# Mutations in a minibinder against a bacterial PIN domain protein

The binder covers a largely helical surface of its target, a bacterial PIN domain-containing protein. Leucine, valine and phenylalanine side chains form a nonpolar patch with a proline from a neighboring loop, and lysines and acidic residues line its edges. The binder has 63 residues and three helices. All structures here are modeled, so every effect on binding should be read as a prediction rather than a measurement.

Target sequence: MKHSVLLDTSFFIRLLNDEDPLHLNAVGYFKYFLENEIALKISTISIAEYCVLGELDDLPLKNVQIVPFNLKDAEKTGEFAKIIFTENKINVEKLSPRAIIPNDSKLFAQSDLDKTISHFVTSDVRSKNTLALLKKGTNPKFDIISIDVQYTETFGILDL

Starting binder sequence: MSSRKLFAKILISFLEKEKEGTPLKDVLEEAYWLFSKAGYDSKEDKEIFFEEMQKYLEEKEKQ

This is the structural model for those sequences.
């Protein structure tokens, strides 16, 4: 099966800032995915987050598929958020009507609905903990790559 | 700096560090291949990469 990865805002921020402590890691992952014919995807949610301080034209998206956040993604986001809140011992029935839905729930929903996405790629190490909570209530089909770990360690290869 | 120029610079700098000991010509060829693989394969894109490559070579000569 051909597979792809969903890259988030934090990945691109690190990729485009050569003074960032994770810059080299981000470039290494980008190179690895291109070399191995792994399709690259970015959510319109992540583009919106980037554009708070950046410009769309900054992003090297020519070989990156832009995936819109749609109705099915929204429905699944609610299901995932409910599970995450429940497993984090939050009483869902007493949540404020304006409770903030975590961005991870949205991106996890997109990653799970697209059967080609094998990994959600982020620099936010907390995302693995959030996925662990989700896994207590359901069986998502994707895993997380946190780029604080170099790509050679993640994929078990020598950097030669 | 345009995003294409920045990305070309990023690829060259990364591969120089990753491929220490490899002849510079081979490093630059790999950087160009990755630039093209990322979707930057138009005539204009090639000209932008070569401009950044030339800037890189000039900076190396000053060291």
């Amino acid at each position: 099966m051909k597979h792809s990865v969903l890259l988030d805002t934090s990945f691109f921020i690190r990729l485009l800032n050569d003074e960032d402590p994770l810059h080299l890691n981000a470039v290494g992952y980008f190179k690895y995915f291109l070399e191995n014919e792994i399709a690259l995807k970015i959510s319109t949610i992540s583009i919106a987050e980037y554009c708070v301080l950046g410009e769309l034209d900054d992003l090297p998206l020519k070989n990156v598929q832009i995936v819109p956040f749609n109705l099915k993604d929204a429905e699944k986001t609610g299901e995932f958020a409910k599970i995450i809140f429940t497993e984090n011992k939050i009483n869902v029935e007493k949540l404020s009507p304006r409770a903030i839905i975590p961005n991870d729930s949205k991106l996890f929903a997109q990653s799970d609905l697209d059967k080609t996405i094998s990994h959600f790629v982020t620099s936010d190490v907390r995302s693995k903990n959030t996925l662990a909570l989700l896994k207590k209530g359901t069986n998502p089909k994707f895993d997380i790559i946190s780029i604080d770990v170099q790509y050679t360690e993640t994929f078990g290869i020598l950097d030669l | 700096m345009s995003s294409r120029k920045l990305f070309a610079k990023i690829l060259i700098s990364f591969l120089e560090k990753e491929k220490e000991g490899t002849p510079l010509k081979d490093v630059l060829e790999e950087a160009y291949w990755l630039f093209s693989k990322a979707g930057y394969d138009s005539k204009e894109d090639k000209e932008i990469f070569f401009e950044e490559m030339q800037k890189y070579l000039e900076e190396k000569e000053k060291q």

Binder helix 1 lays Phe7, Ile10 and Phe14 across the patch. Helix 2 runs past target Lys31, Leu34 and Glu35 to the backbone of target Asn63, while helix 3 supplies a salt bridge to target Lys62. Each mutant is made from the best design so far.

## Helix 1 and the turn after helix 2

The first mutant changes leucine 6 to lysine and leucine 15 to isoleucine. Binder Leu6 only grazes target Leu16, and binder Leu15 rests against target Lys31. The prediction is a better binder, and both mutations are kept. The new Lys6 hydrogen bonds to the backbone of target Leu16, and Ile15 preserves the old contact. Among other shifts, binder Glu30 gains a salt bridge to target Lys31 and binder Phe7 reaches target Leu15, while binder Ile10 leaves target Val27. The added polar bonds may help, but neither mutation can be credited alone.

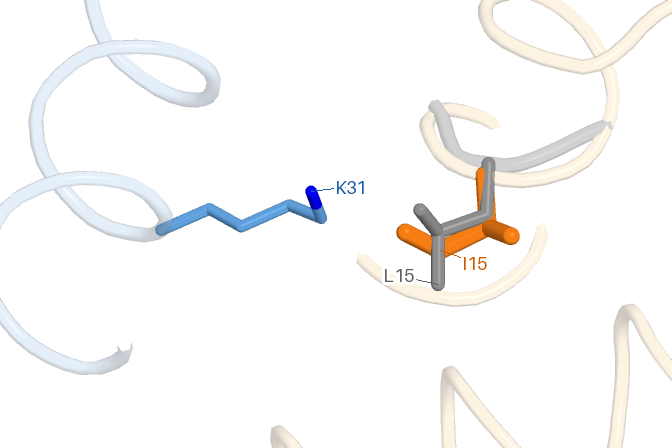
Leucine 15 to isoleucine beside target Lys31, with the old side chain in gray, the new one in orange and the target in blue. Only one of the repeated predictions is pictured each time, with dashes for its possible hydrogen bonds; the text follows the consensus of the predictions, so the two can differ.

The next mutant combines phenylalanine 7 to glycine with alanine 38 to arginine. Binder Phe7 contacts target Leu15, Phe30 and Pro60; binder Ala38 touches target Phe30 and shares a backbone hydrogen bond with target Asn63. Relative to the best design so far, the pair makes the predicted interaction far weaker. No reliable pose emerges. Loss of the ring, crowding by arginine, or both could be responsible.

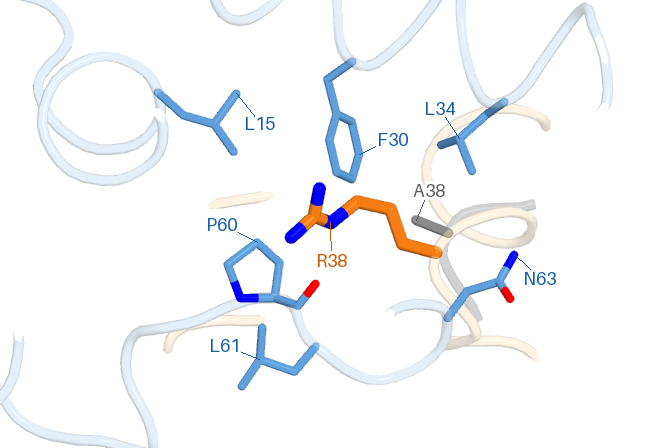
Alanine 38 to arginine, overlaid on the earlier design's pose near target Phe30, Leu34, Pro60 and Asn63.

Glycine 39 to serine alters a binder loop residue that lightly brushes target Lys62 and Asn63. Carrying it, the modeled complex appears far less stable, and the binder cannot be placed with confidence. Glycine readily adopts backbone angles that strain other residues, and the turn after helix 2 may depend on that freedom.

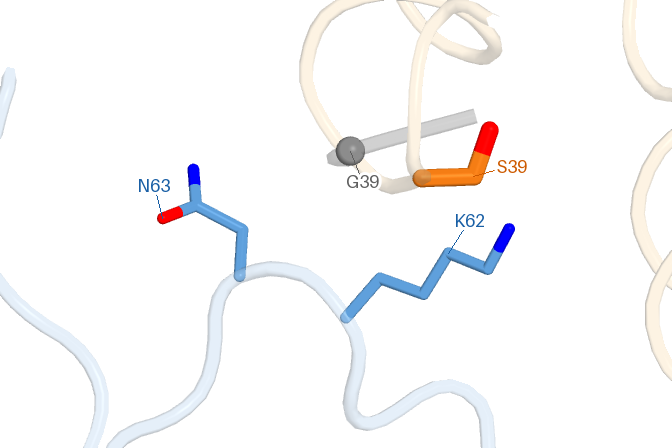
Glycine 39 to serine, overlaid on the earlier design's pose beside target Lys62 and Asn63.

## The nonpolar patch and its neighbors

Phenylalanine 14 to glutamine comes with aspartate 45 to tyrosine. Binder Phe14 lies over target Leu24, Val27, Gly28 and Lys31, and binder Asp45 forms the salt bridge to target Lys62. The computed result is a far worse binder with no dependable pose. The mutant gives up both a nonpolar ring and a charge pair, whose effects cannot be separated.

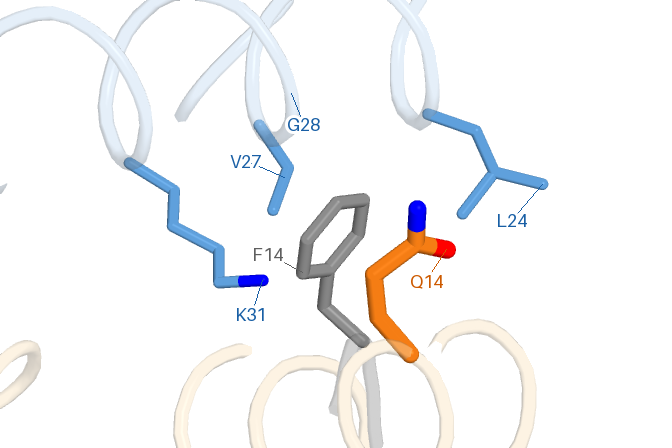
Phenylalanine 14 to glutamine, with target Leu24, Val27, Gly28 and Lys31.

Lysine 6 to arginine is paired with leucine 34 to methionine. Binder Lys6 bonds to the backbone of target Leu16, and binder Leu34 sits against target Lys31 and Leu34. Compared with the best design so far, the modeled interaction is weaker. Arginine keeps the hydrogen bond, but methionine loses target Leu34, which binder Trp33 now touches. A poorer fit of the unbranched methionine is one possible cause.

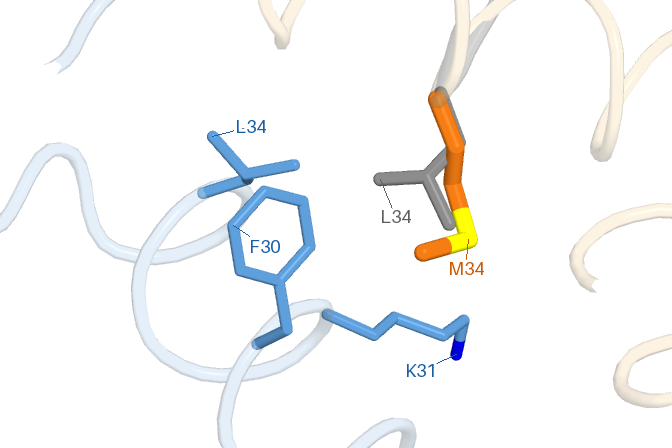
Leucine 34 to methionine in the binder, with target Phe30, Lys31 and Leu34.

Phenylalanine 14 to isoleucine and leucine 34 to phenylalanine replace two binder residues that both meet target Lys31. With these mutations, the predicted complex appears far less stable, and its arrangement is uncertain. Both positions remain nonpolar, which suggests that shape matters at one or both.

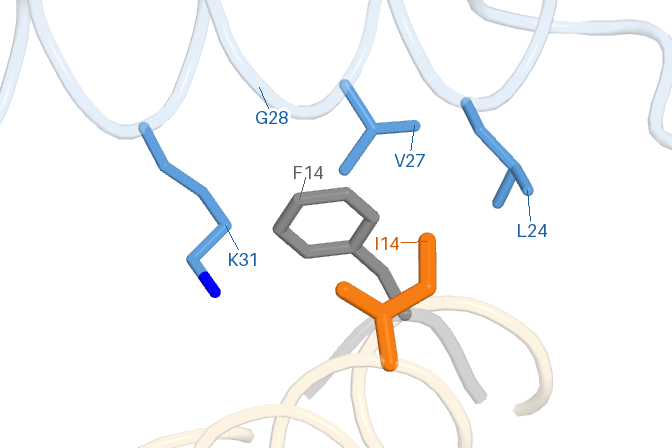
Phenylalanine 14 to isoleucine, with target Leu24, Val27, Gly28 and Lys31.

Phenylalanine 7 to leucine and leucine 34 to arginine change the binder residues that cover target Phe30 and target Leu34, respectively. The prediction is a far worse binder, with no trustworthy pose to inspect. Leucine may underfill the space left by the ring, and arginine would bring a positive charge close to target Lys31.

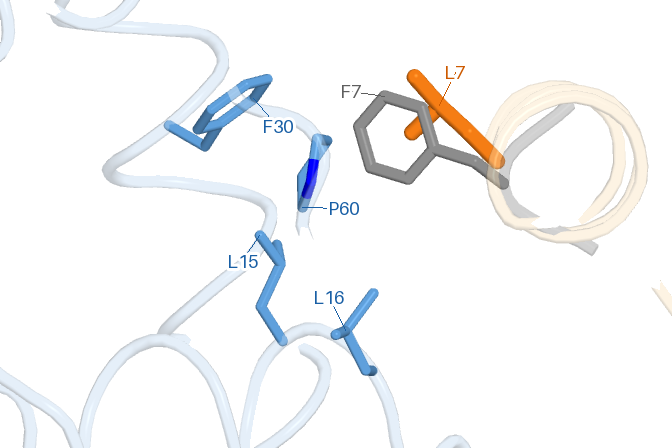
Phenylalanine 7 to leucine, overlaid on the earlier design's pose among target Leu15, Leu16, Phe30 and Pro60.

Phenylalanine 14 to tyrosine adds a hydroxyl to the ring lying over target Leu24, Val27, Gly28 and Lys31. Relative to the best design so far, it makes the predicted interaction stronger, and it is carried forward. Tyrosine touches the same residues, so the contacts do not explain the gain. A flat ring plausibly suits the space above target Gly28, which has no side chain, and the hydroxyl may suit a partly exposed edge.

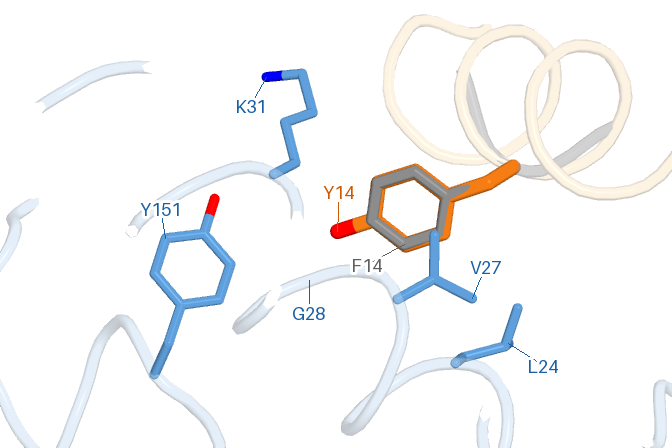
Phenylalanine 14 to tyrosine, with target Leu24, Val27, Gly28, Lys31 and Tyr151.

## Along helix 1 and around the rim

Arginine 4 to aspartate accompanies phenylalanine 50 to tyrosine. Binder Arg4 sits near the like charge of target Lys62, while binder Phe50 in helix 3 makes no lasting target contact. Carrying both, the modeled complex appears more stable, and the mutant becomes the best design so far. The aspartate only skims target Lys62, and the tyrosine stays off the interface. Relief of charge repulsion is a likely reason, although an effect of position 50 on the fold cannot be excluded.

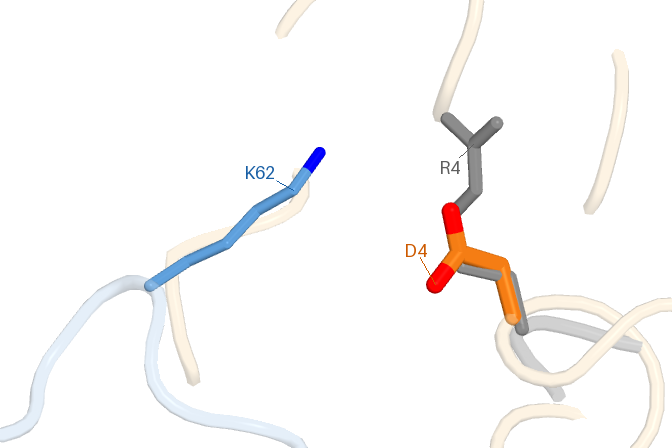
Arginine 4 to aspartate beside target Lys62.

Leucine 11 to methionine replaces a side chain that scarcely reaches target Val27. Predicted binding is essentially unchanged, and leucine stays. Methionine makes the same marginal contact, and binder Glu18 adds packing against target Lys31. The position seems to contribute little directly.

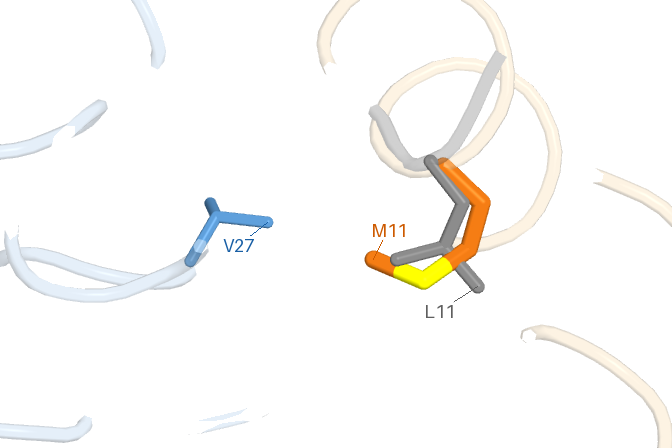
Leucine 11 to methionine beside target Val27.

Phenylalanine 7 to isoleucine is combined with lysine 17 to leucine. Binder Phe7 spans target Leu15, Phe30 and Pro60, and binder Lys17 leans on target Leu24. Against the best design so far, the computed interaction is weaker. Leucine retains the lysine's contact, but isoleucine falls short of target Leu15. Binder Ile10 also loses target Leu16, and binder Tyr40 loses target Pro60, suggesting looser packing around the smaller residue at position 7 despite some new contacts elsewhere.

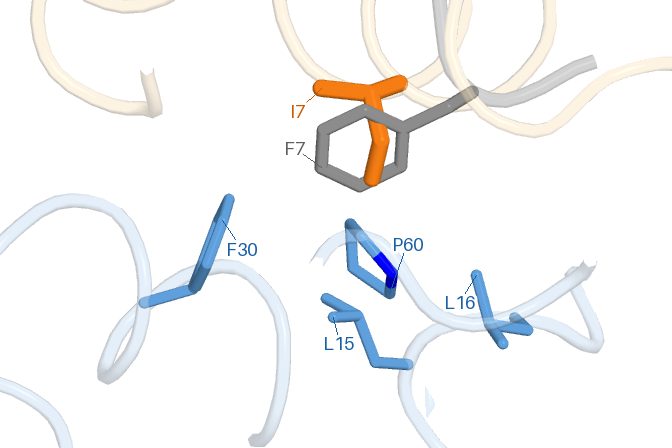
Phenylalanine 7 to isoleucine, with target Leu15, Leu16, Phe30 and Pro60.

Serine 2 to isoleucine and phenylalanine 35 to leucine affect the binder's opening loop and helix 2, where neither residue consistently touches the target. With this pair, the modeled complex appears far less stable. The new residues also lack steady target contacts, so the cause is unclear. Binder Phe35 may support the fold, or binder Ser2 may help start helix 1.

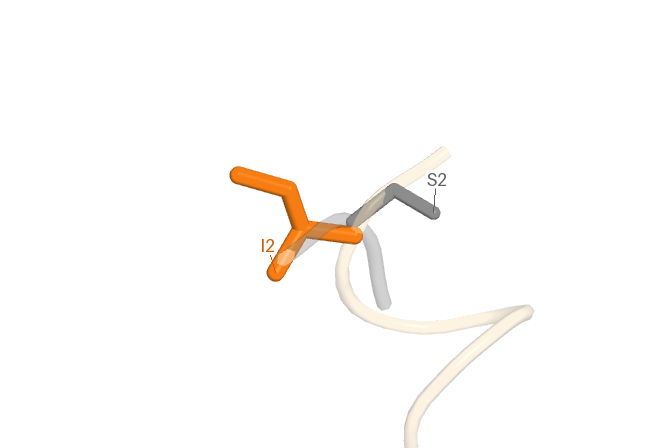
Serine 2 to isoleucine, with no target residue near enough to draw.

Lysine 6 to arginine now appears alone, replacing the residue bonded to the backbone of target Leu16. The prediction is about the same binding, and lysine is retained. This time arginine holds no steady target contact, so the hydrogen bond appears dispensable. The result also points to methionine 34 as the liability in the earlier pairing, although the surrounding design has since changed.

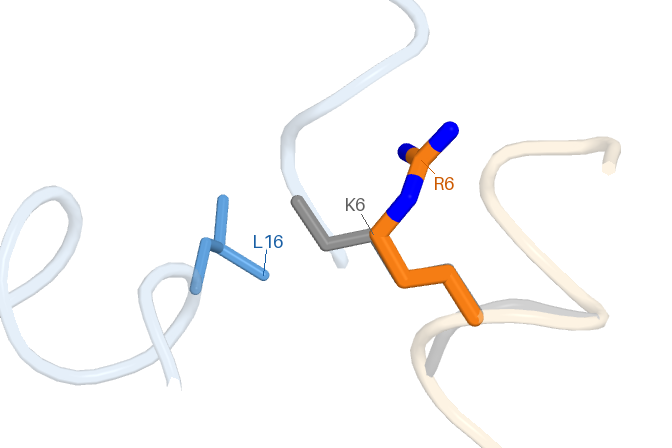
Lysine 6 to arginine beside target Leu16.

Serine 3 to lysine comes with isoleucine 10 to methionine. Binder Ser3 touches target Asp58, and binder Ile10 fits against target Leu16 and His23. Relative to the best design so far, they weaken the predicted interaction. The lysine forms salt bridges with target Glu55 and Asp58, but methionine exchanges target His23 for target Asp18, and binder Lys6 loses its hydrogen bond. Salt bridges exposed to water often add little and may not offset the altered packing.

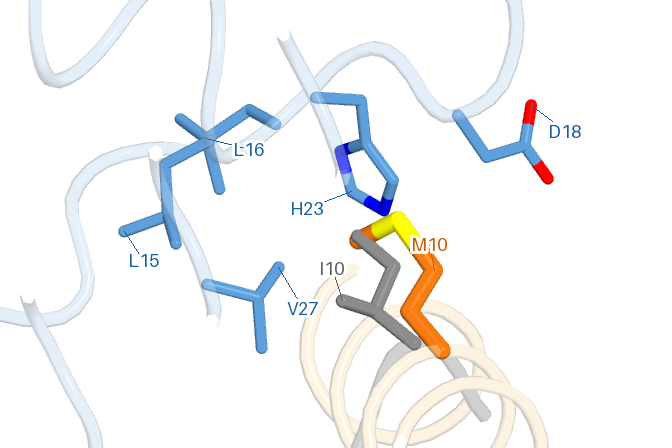
Isoleucine 10 to methionine, with target Leu15, Leu16, Asp18, His23 and Val27.

## The rings of helix 1 and the charges of helix 2

Phenylalanine 7 to methionine is paired with lysine 37 to serine. Binder Phe7 contacts target Leu15, Phe30 and Pro60; binder Lys37 lies along target Leu34, pairs with target Glu37 and bonds through its backbone to target Asn63. Carrying both, the predicted complex appears less stable. Methionine misses target Leu15, and serine keeps only the backbone bond. Either loss could account for the decline.

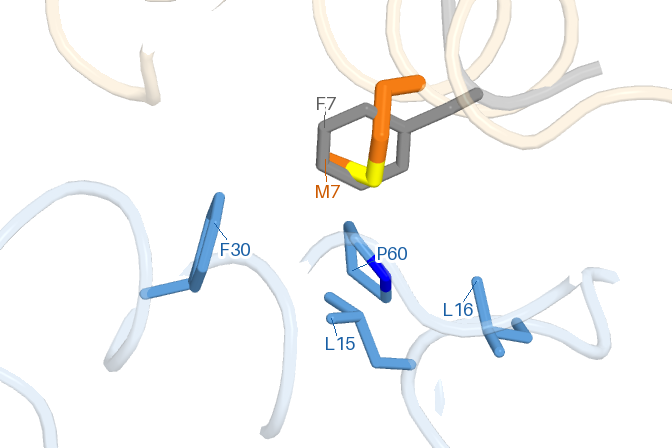
Phenylalanine 7 to methionine, with target Leu15, Leu16, Phe30 and Pro60.

Tyrosine 14 to tryptophan accompanies glutamate 30 to aspartate. Binder Tyr14 covers the surface around target Gly28, and binder Glu30 pairs with target Lys31 near the like charge of target Glu35. The computed result is a far worse binder. Tryptophan keeps the ring's contacts and adds a hydrogen bond to the backbone of target Leu24, but the shorter aspartate loses the salt bridge. Binder Ser3, Lys6 and Ile10 also lose contacts, and binder Lys19 approaches target Lys31. The bulkier ring may displace helix 1, the lost charge pair may matter, or both.

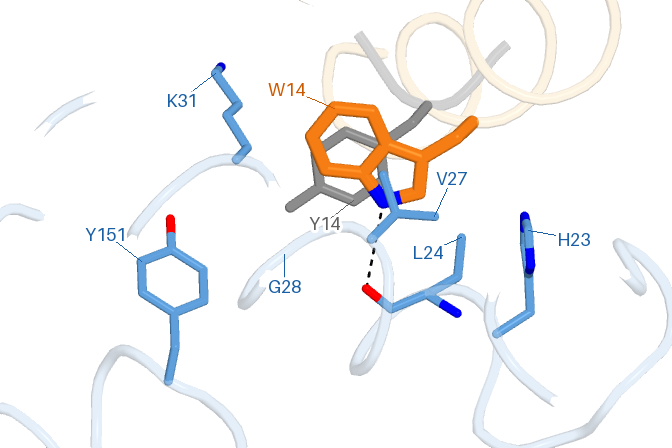
Tyrosine 14 to tryptophan, with target Leu24, Val27, Gly28 and Lys31 among the residues drawn.

## The whole interface

The best design overall carries leucine 6 to lysine, leucine 15 to isoleucine, phenylalanine 14 to tyrosine, arginine 4 to aspartate and phenylalanine 50 to tyrosine. It is predicted to bind far better than the starting design, and its interface is modeled with confidence.

Final binder sequence: MSSDKKFAKILISYIEKEKEGTPLKDVLEEAYWLFSKAGYDSKEDKEIFYEEMQKYLEEKEKQ

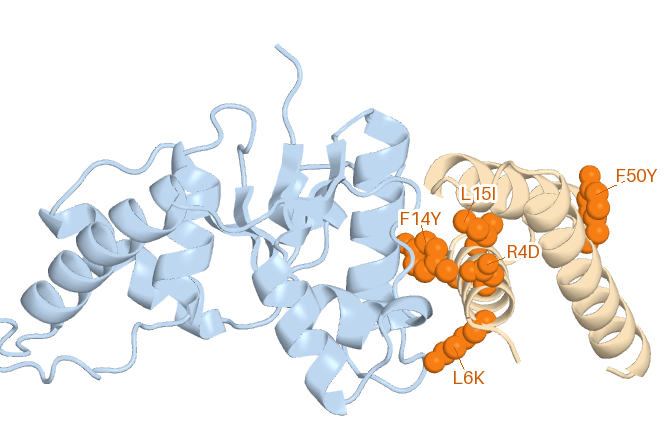
The final complex, with the target in pale blue, the binder in pale orange and side chains that differ from the start as orange spheres.

The predictions favor a closely fitted nonpolar center on helix 1: phenylalanine at position 7 against target Leu15, Phe30 and Pro60, isoleucine at 10 against target Leu16 and His23, and tyrosine at 14 over target Gly28. On helix 2 and its turn, they favor leucine at 34, a small alanine at 38 and glycine at 39. Single mutations support the choices at 14 and 39, while the others rest on paired changes.

At the rim, the favored designs complement the target's charges, with binder Glu18 and Glu30 facing target Lys31, binder Lys37 facing target Glu37, and binder Asp45 facing target Lys62. The predictions argue against a positive charge at binder position 4, removing the ring at 7 or 14, and enlarging the residues at the turn. They also suggest that new polar bonds may not repay disturbed packing, and that residues away from the interface are not always safe to change.